# Antibody Fv mutations against an archaeal FeS cluster biogenesis protein

The target was the FeS cluster biogenesis domain-containing protein from an Archaeoglobales archaeon.

Target sequence: MLISEKAVEYLRENSIKEIRLSLFFDCSIKIKIELRKETSGQGIDFGGINVIADEDTLLFLEGLVIDVDLSNGGLIFRPE

Starting Fv, numbered sequentially along each chain: VH: QVQLQQSGAELVKPGASVKISCKASGVSSTNFVINWVKQRPGKGLEWIGQIISILDKINYNGKFKGKATLTADKSSSTAYMQLSSLSSEDSAVYFCARAIYLNISLTILYWGQGTSVTVSS VL: DIQMTQTTSSLSASLGDRVTISCRASQDIDDELNWYQQKPDGTVKLLIYYANYLLSGVPSRFSGSGSGTDYSLTISNLEQEDIATYFCQQSDDLPWTFGGGTKLEIK

Predicted starting complex, target first:
């Protein structure tokens, strides 16, 4: 899992310091993204953004990039 | 590159069962979302169901409950679909297809080559 | 179940043409609409996901549009390699469902 420079800039412009990623099921498997203005624990640093996710979530996101599409309302996932 | 390799064509008699395999390669992963799709000439594409290996979850199209049984072997990155009590209506090409999370939802991205099943008397 | 309708089952066009393939859902599917190309040899590929996102490596002459219940795939500057059957598919709710397909031929 990677985060694009464009997504890092977007998060910083909105004063976000941490993102939490988790899996849930709602008619399909989905990724929940929680945006936080303060860090709350050990995570993975991407350009000053603290990323928290469990091992299963990171495995699910393997080969994907977190990017931003403002016309779609924010963060999206795409292949590398 | 991710590839899905399906087992070969099957010629079977009514009432029999068949088990189709779908092996994922090109990316090391014990986590995969494999969908199965049926295609008969002139009938389009029908989604049979999916297996989400990381959650040990299987979702079936109700039309195929009792007909199809989906399983997976995470250690070999292989998914299976067994079709039971075969009849002529089960003659079709069956695809496995891997979904990944694109934008904000699961999307089928990689398709296997298809497996032809012919049920003949 | 959500019904996906492609009213045009077959379409003939000339090289260089712009063609539009329509797909209608029986209810709002919140842009969870994908387009697939099936070549004559049976191989299937994703072209467009989430209504209008072009998959990397797909020629830019393909585009997706629409929202709610009405969606379209547009191919500009039609090429010989575009001979295929095109399917829409919704991923908003289970079971996932496909349109009946639109077969594109070059006249």
């Amino acid at each position: 899992m990677l985060i694009s420079e464009k997504a890092v800039e977007y998060l910083r412009e909105n004063s976000i310091k941490e993102i939490r990623l988790s899996l849930f099921f709602d008619c399909s498997i989905k990724i929940k993204i929680e945006l936080r203005k303060e860090t709350s624990g050990q995570g993975i640093d991407f350009g000053g953004i603290n990323v928290i996710a469990d091992e299963d979530t990171l495995l699910f996101l393997e080969g994907l990039v977190i990017d931003v599409d403002l016309s779609n309302g924010g963060l999206i996932f795409r292949p590398e | 590159q991710v590839q899905l390799q399906q087992s070969g064509a099957e010629l079977v008699k009514p009432g029999a069962s068949v088990k189709i395999s779908c092996k994922a390669s090109g990316v090391s992963s014990t986590n995969f979302v494999i969908n199965w799709v049926k295609q008969r000439p002139g009938k389009g594409l029908e989604w049979i169901g999916q297996i989400i290996s990381i959650l040990d979850k299987i979702n079936y199209n109700g039309k195929f409950k009792g007909k199809a049984t989906l399983t997976a072997d995470k250690s070999s990155s292989t998914a299976y679909m067994q079709l039971s009590s075969l009849s002529s209506e089960d003659s079709a090409v069956y695809f496995c297809a891997r979904a990944i999370y694109l934008n904000i939802s699961l999307t089928i991205l990689y398709w296997g080559q298809g497996t032809s099943v012919t049920v003949s008397s | 179940d959500i019904q996906m309708t492609q009213t045009t089952s077959s379409l003939s066009a000339s090289l260089g043409d712009r063609v539009t393939i329509s797909c209608r859902a029986s209810q709002d599917i919140d842009d969870e609409l994908n387009w697939y190309q099936q070549k004559p040899d049976g191989t299937v590929k994703l072209l467009i996901y989430y209504a209008n996102y072009l998959l990397s490596g797909v020629p830019s002459r393909f585009s997706g549009s629409g929202s709610g219940t009405d969606y379209s795939l547009t191919i500009s500057n039609l090429e010989q390699e575009d001979i295929a059957t095109y399917f829409c598919q919704q991923s908003d709710d289970l079971p996932w469902t496909f349109g009946g397909g639109t077969k594109l031929e070059i006249k």

All structures and mutation effects described here were computed by a predictive model, and none was measured.

## Trial 1: VH Y101->R, VL L94->E

VH Y101 lay against target K30, I31, F60 and F77 and hydrogen-bonded to the I31 backbone, while VL L94 touched target C27. With both mutated, predicted affinity was far lower. The Fv could not be placed reliably, perhaps because charges suited these largely nonpolar sites poorly.

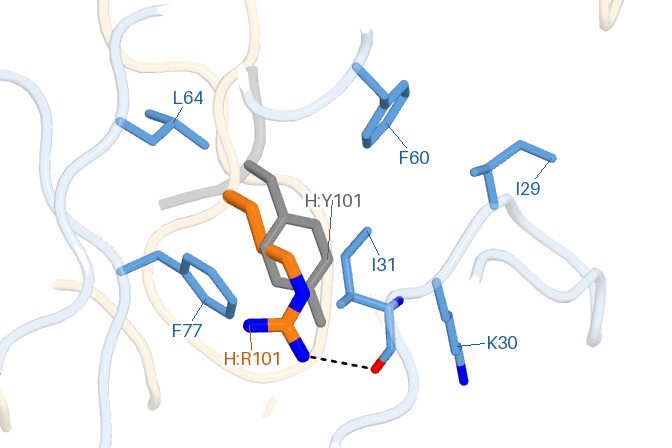
VH Y101->R near target I31, F60 and F77, with the old side chain gray, the new one orange and target residues blue. Throughout, dashed lines are the polar contacts of just the one model drawn; a bond that most other predictions lack is treated as absent in the text.

## Trial 2: VH I54->R, VL Y53->I

VH I54 rested on target D56; VL Y53 touched target I76 and hydrogen-bonded to D69. The variant was expected to be a much weaker binder. No dependable complex emerged to show which mutation mattered.

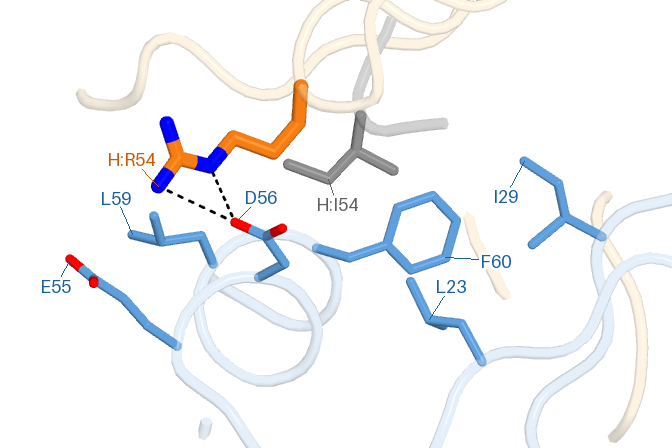
VH I54->R beside target D56, L59 and F60.

## Trial 3: VH F32->L, L55->F, I104->V, VL Y53->I

VH L55 contacted target I29, VH I104 grazed target N72 and L75, and VH F32 had no regular partner. VL Y53 met target D69 and I76.

Predicted affinity was higher, and this became the parent sequence, the base for further mutations. VH F55 reached target L23 as well as I29, and VH S28 and N31 gained hydrogen bonds, while VL I53 made no lasting contact. The larger ring may have improved nonpolar coverage, though its effect was not isolated.

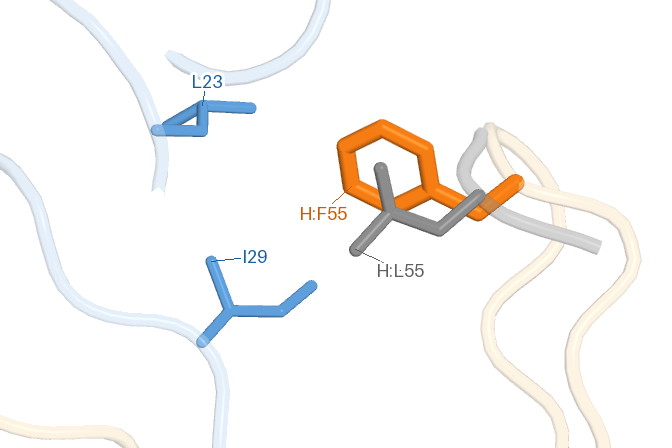
VH L55->F with target L23 and I29.

## Trial 4: VH N31->G, Y101->F

VH N31 touched target F60 and bonded to its backbone; VH Y101 bonded to the target I31 backbone. This pair was expected to give a weaker binder. VH F101 kept the ring's packing, but both hydrogen bonds disappeared, possibly without enough compensation.

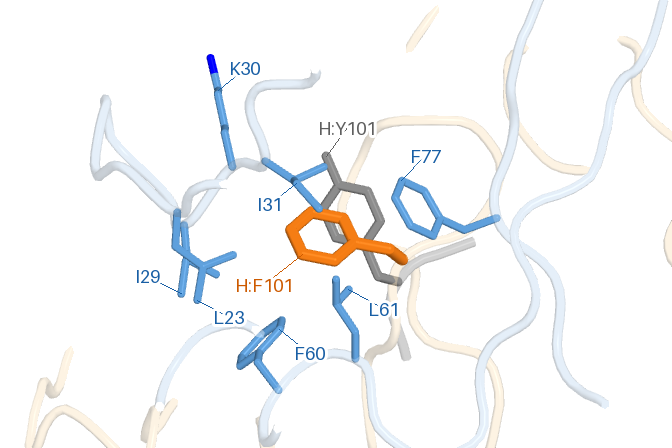
VH Y101->F among target I31, F60 and F77.

## Trial 5: VH S28->Y, Y101->H

VH S28 hydrogen-bonded to target E62, and VH Y101 sat among target I31, F60 and F77. Predicted affinity fell sharply, with no trustworthy binding mode. Histidine may have been too polar for that pocket, or tyrosine too bulky at VH 28.

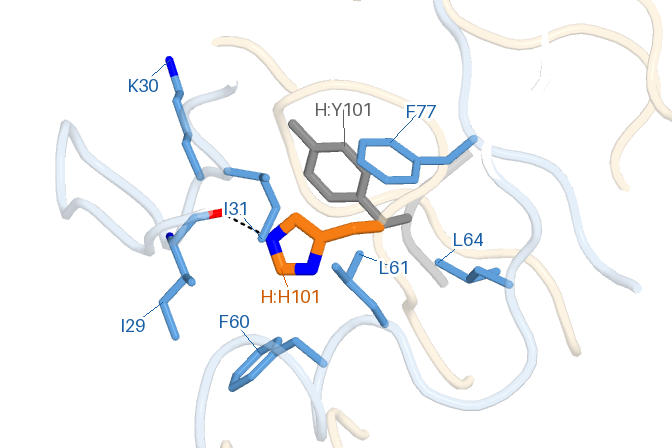
VH Y101->H near target I31, F60 and F77.

## Trial 6: VH T30->E, Y101->F

VH T30 only brushed target L59 and E62, while VH Y101 retained its pocket and backbone bond. The result was expected to be a stronger binder and became the parent sequence. VH F101 added target L23, I29 and L61 to the ring's contacts, and VH N31 bonded to target E62. Broader packing plausibly repaid the lost hydroxyl, but trial 4 suggests that this depended on neighboring residues.

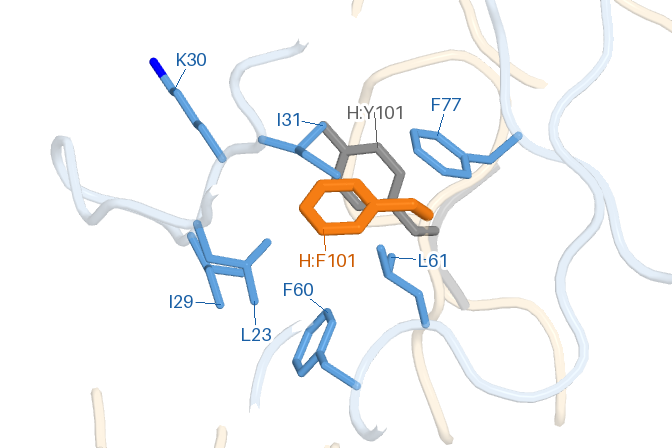
VH Y101->F with target L23, I29, F60 and L61.

## Trial 7: VH N31->G, VL S91->N

VH N31 hydrogen-bonded to target E62 and the L59 backbone; VL S91 had no consistent target contact. Predicted affinity was much lower. VH G31 merely skimmed target L59, and VL N91 found no partner. The lost bonds may have contributed, as may an indirect effect of the VL mutation.

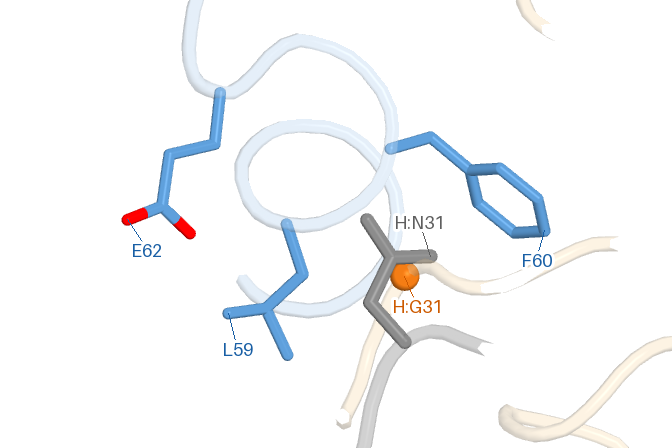
VH N31->G beside target L59, F60 and E62.

## Trial 8: VH V33->A, L102->P

VH V33 leaned on target F60, and VH L102 on target P79. A far weaker binder was expected, and its placement was uncertain. Alanine offers less nonpolar surface, and proline may have distorted CDR-H3 beside the target strand.

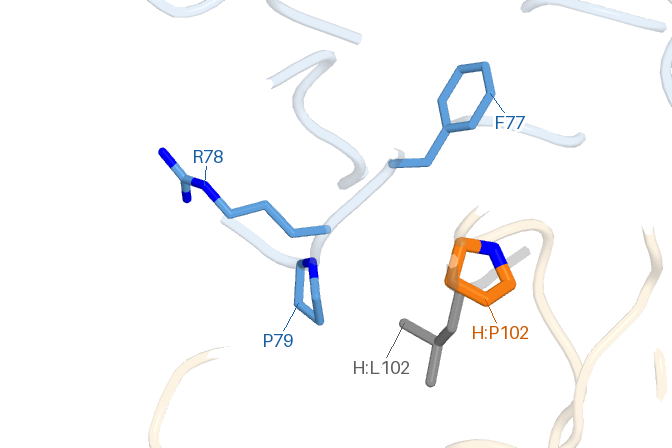
VH L102->P alongside target F77, R78 and P79.

## Trial 9: VH F101->T, L106->I

VH F101 filled the hydrophobic pocket, and VH L106 touched target I29 and F60. Predicted affinity dropped steeply, leaving no credible complex. Threonine was probably too small to replace the ring, although the branched isoleucine could also have interfered.

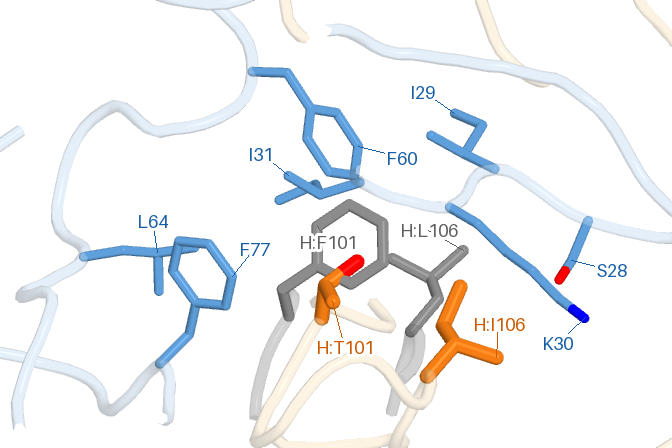
VH F101->T and L106->I near target I29, I31 and F60.

## Trial 10: VH I54->T, N59->Y, Y110->K, VL L94->I

VH I54 covered target D56, L59 and F60, and VL L94 met target C27 and S28. VH N59 and Y110 grazed target C27 and P79, respectively. The combination had far lower predicted affinity. VH T54 and Y59 made only glancing contacts, VH K110 made no stable ones, and VL I94 kept just target C27. Several small losses may have added up.

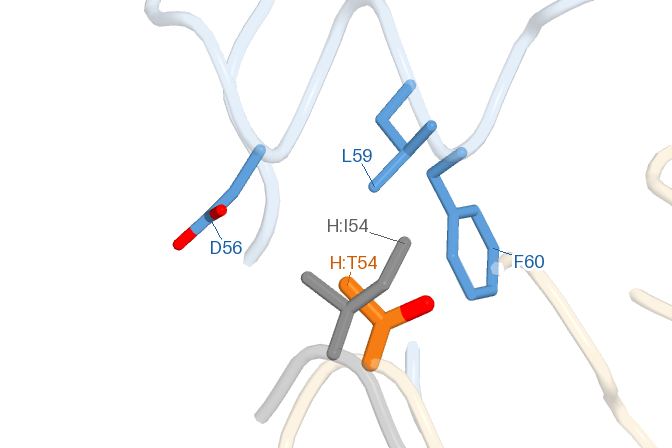
VH I54->T with target D56, L59 and F60.

## Trial 11: VH S28->R, N31->S, F55->L, F101->W

VH S28 and N31 bonded to target E62, while VH F55 and F101 shared target L23, I29 and F60. This variant was expected to bind much more weakly and had no reliable pose. Tryptophan might have crowded the pocket, but four simultaneous mutations obscured the cause.

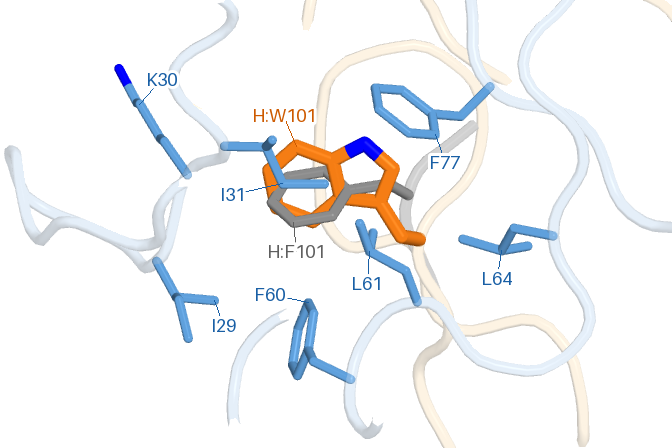
VH F101->W among target I31, F60, L61 and F77.

## Trial 12: VH V27->A, S28->H, N31->P, VL I53->V

VH V27, S28 and N31 all contacted target E62; VL I53 lightly touched target D69. Predicted affinity was essentially unchanged, so the parent sequence stayed. VH H28 lay against target E62 and G63, VH P31 against target L59 and F60, and VL V53 against target I76. New CDR-H3 backbone bonds to target I31 and F77 may have offset the lost CDR-H1 bonds.

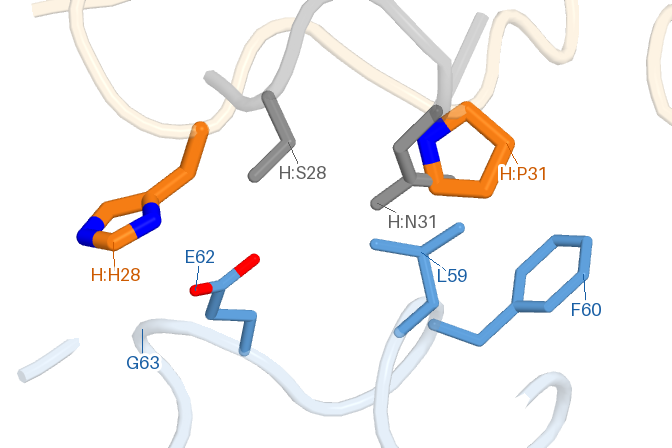
VH N31->P and S28->H near target L59, F60, E62 and G63.

## Trial 13: VH N31->G, N103->T

VH N31 bonded to target L59 and E62. VH N103 touched target I76 and paired backbones with F77. Predicted affinity rose, and both mutations were carried forward.

Neither new residue made much contact, but VH L102 and V104 formed backbone bonds with target F77 and I31, respectively, and VH Q50 bonded to target S28. Better seating of CDR-H3 was a plausible cause. Having accompanied two earlier declines, VH G31 did not appear favorable in every setting.

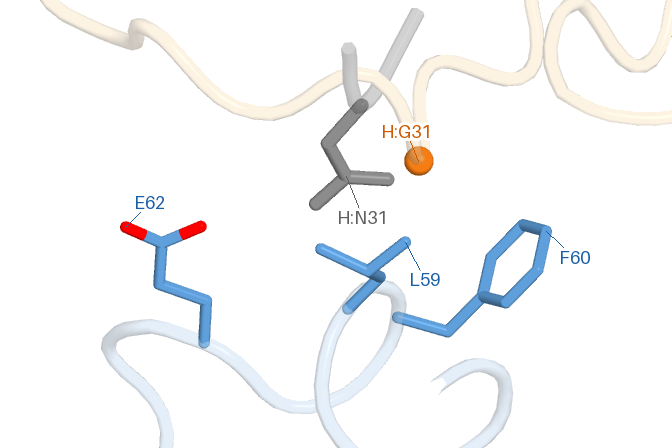
VH N31->G with target L59, F60 and E62.

## Trial 14: VH I100->N

VH I100 had only marginal contact with target L64 and P79. The mutant was expected to be a weaker binder. VH N100 still brushed target L64, but VH F101 lost target L61 and VH Q50 lost its bond. A polar neighbor may have unsettled the pocket-filling ring.

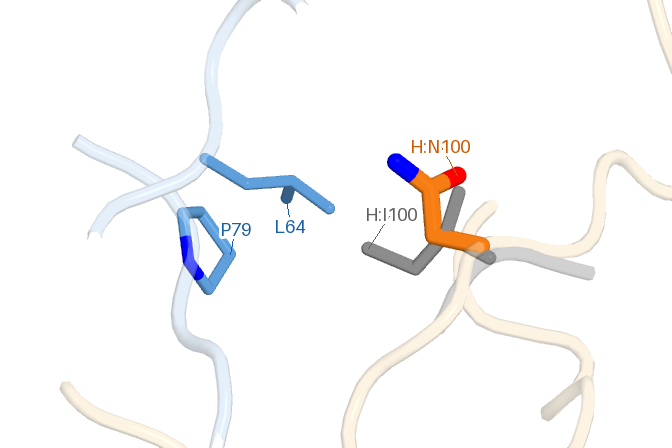
VH I100->N near target L64 and P79.

## Trial 15: VH F55->Y, T103->Q

VH F55 spanned target L23, F25, D56 and F60, whereas VH T103 scarcely reached target F77. Predicted affinity was lower. VH Y55 hydrogen-bonded to target D56 but gave up L23 and F25, and VH Q103 remained peripheral. The hydroxyl may have drawn the ring away from more valuable nonpolar packing.

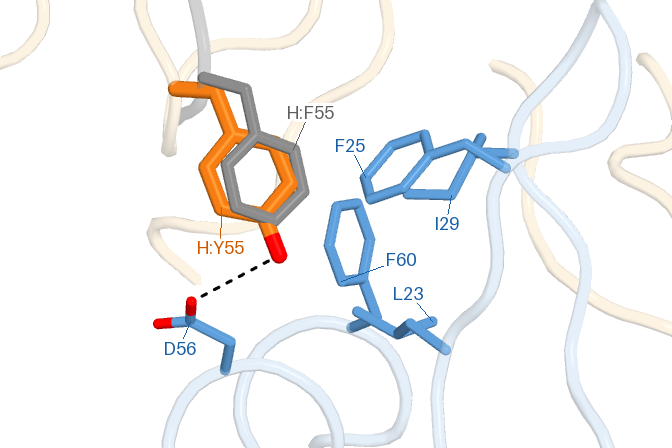
VH F55->Y among target L23, F25, D56 and F60.

## Trial 16: VH K57->I

VH K57 lay against target F25. With isoleucine, a weaker binder was expected. That contact persisted, and although VH Q50 lost its bond to target S28, the local contacts did not explain the decline.

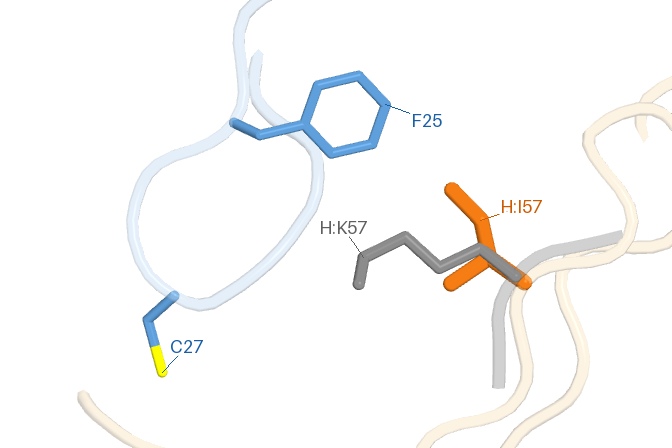
VH K57->I beside target F25 and C27.

## Trial 17: VH I54->K

VH I54 rested on target L59 and F60. Predicted affinity was higher, and lysine entered the parent sequence. VH K54 kept both contacts and formed a salt bridge with target D56, while VH N59 bonded to the target C27 backbone. Lysine probably suited this site by combining a nonpolar stem with a charged tip. Arginine in trial 2 came with another mutation and an earlier parent sequence, so the two were not directly comparable.

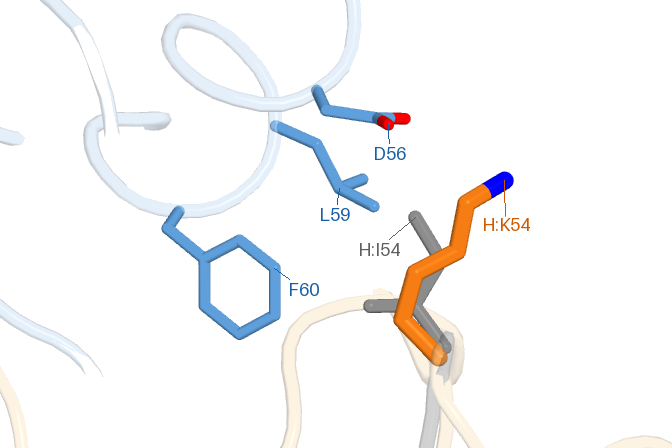
VH I54->K with target D56, L59 and F60.

## Trial 18: VH I100->V, S105->N

VH I100 skimmed target L64 and P79, and VH S105 grazed target K30. The variant was expected to be a stronger binder, and both mutations were kept. The new side chains stayed peripheral, but VH L102 gained packing against target R78 and P79, and VH T103 against target I76. The benefit was probably indirect, through the loop's fit.

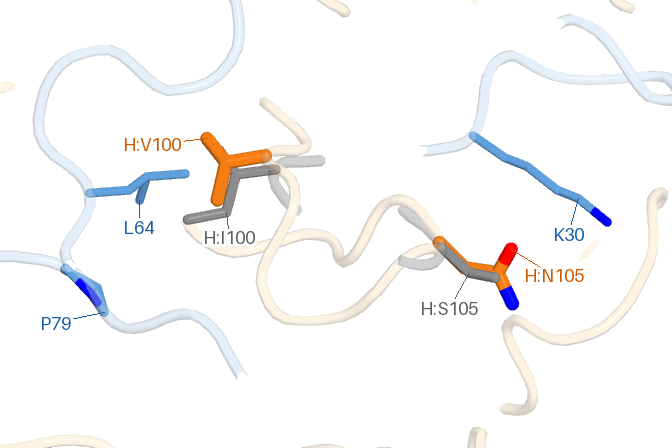
VH I100->V and S105->N near target K30, L64 and P79.

## The final design and what the predictions favor

The best design combined the mutations of trials 3, 6, 13, 17 and 18, and its predicted affinity was far higher than that of the starting Fv.

Final Fv: VH: QVQLQQSGAELVKPGASVKISCKASGVSSEGLVINWVKQRPGKGLEWIGQIISKFDKINYNGKFKGKATLTADKSSSTAYMQLSSLSSEDSAVYFCARAVFLTVNLTILYWGQGTSVTVSS VL: DIQMTQTTSSLSASLGDRVTISCRASQDIDDELNWYQQKPDGTVKLLIYYANILLSGVPSRFSGSGSGTDYSLTISNLEQEDIATYFCQQSDDLPWTFGGGTKLEIK

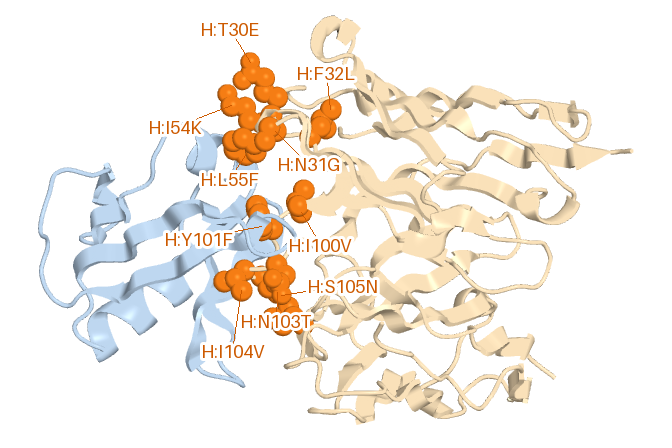
The final complex, with the target pale blue, the binder pale orange and side chains that differ from the start as orange spheres.

The predictions favor phenylalanines at VH 55 and 101, covering the hydrophobic patch formed by target L23, F25, I29, I31, F60 and L61, with aliphatic support from VH V33, I52 and L106. At the rim, they favor lysine at VH 54 facing target D56 and at VH 57 against target F25. VH Q50, VH N59 and VL L94 held the target loop at C27 and S28.

They also favor a CDR-H3 whose backbone bonds to target F77 and I31 through VH 102 and 104, with a nonpolar residue at VH 100. The CDR-H1 hydrogen bonds appeared replaceable when others formed elsewhere.

The clearest substitutions to avoid are asparagine at VH 100 and isoleucine at VH 57, each of which lowered predicted affinity alone. Evidence from combined mutations also argues against charged, small, strongly polar or oversized residues at VH 101, proline at VH 102 and tyrosine at VH 55.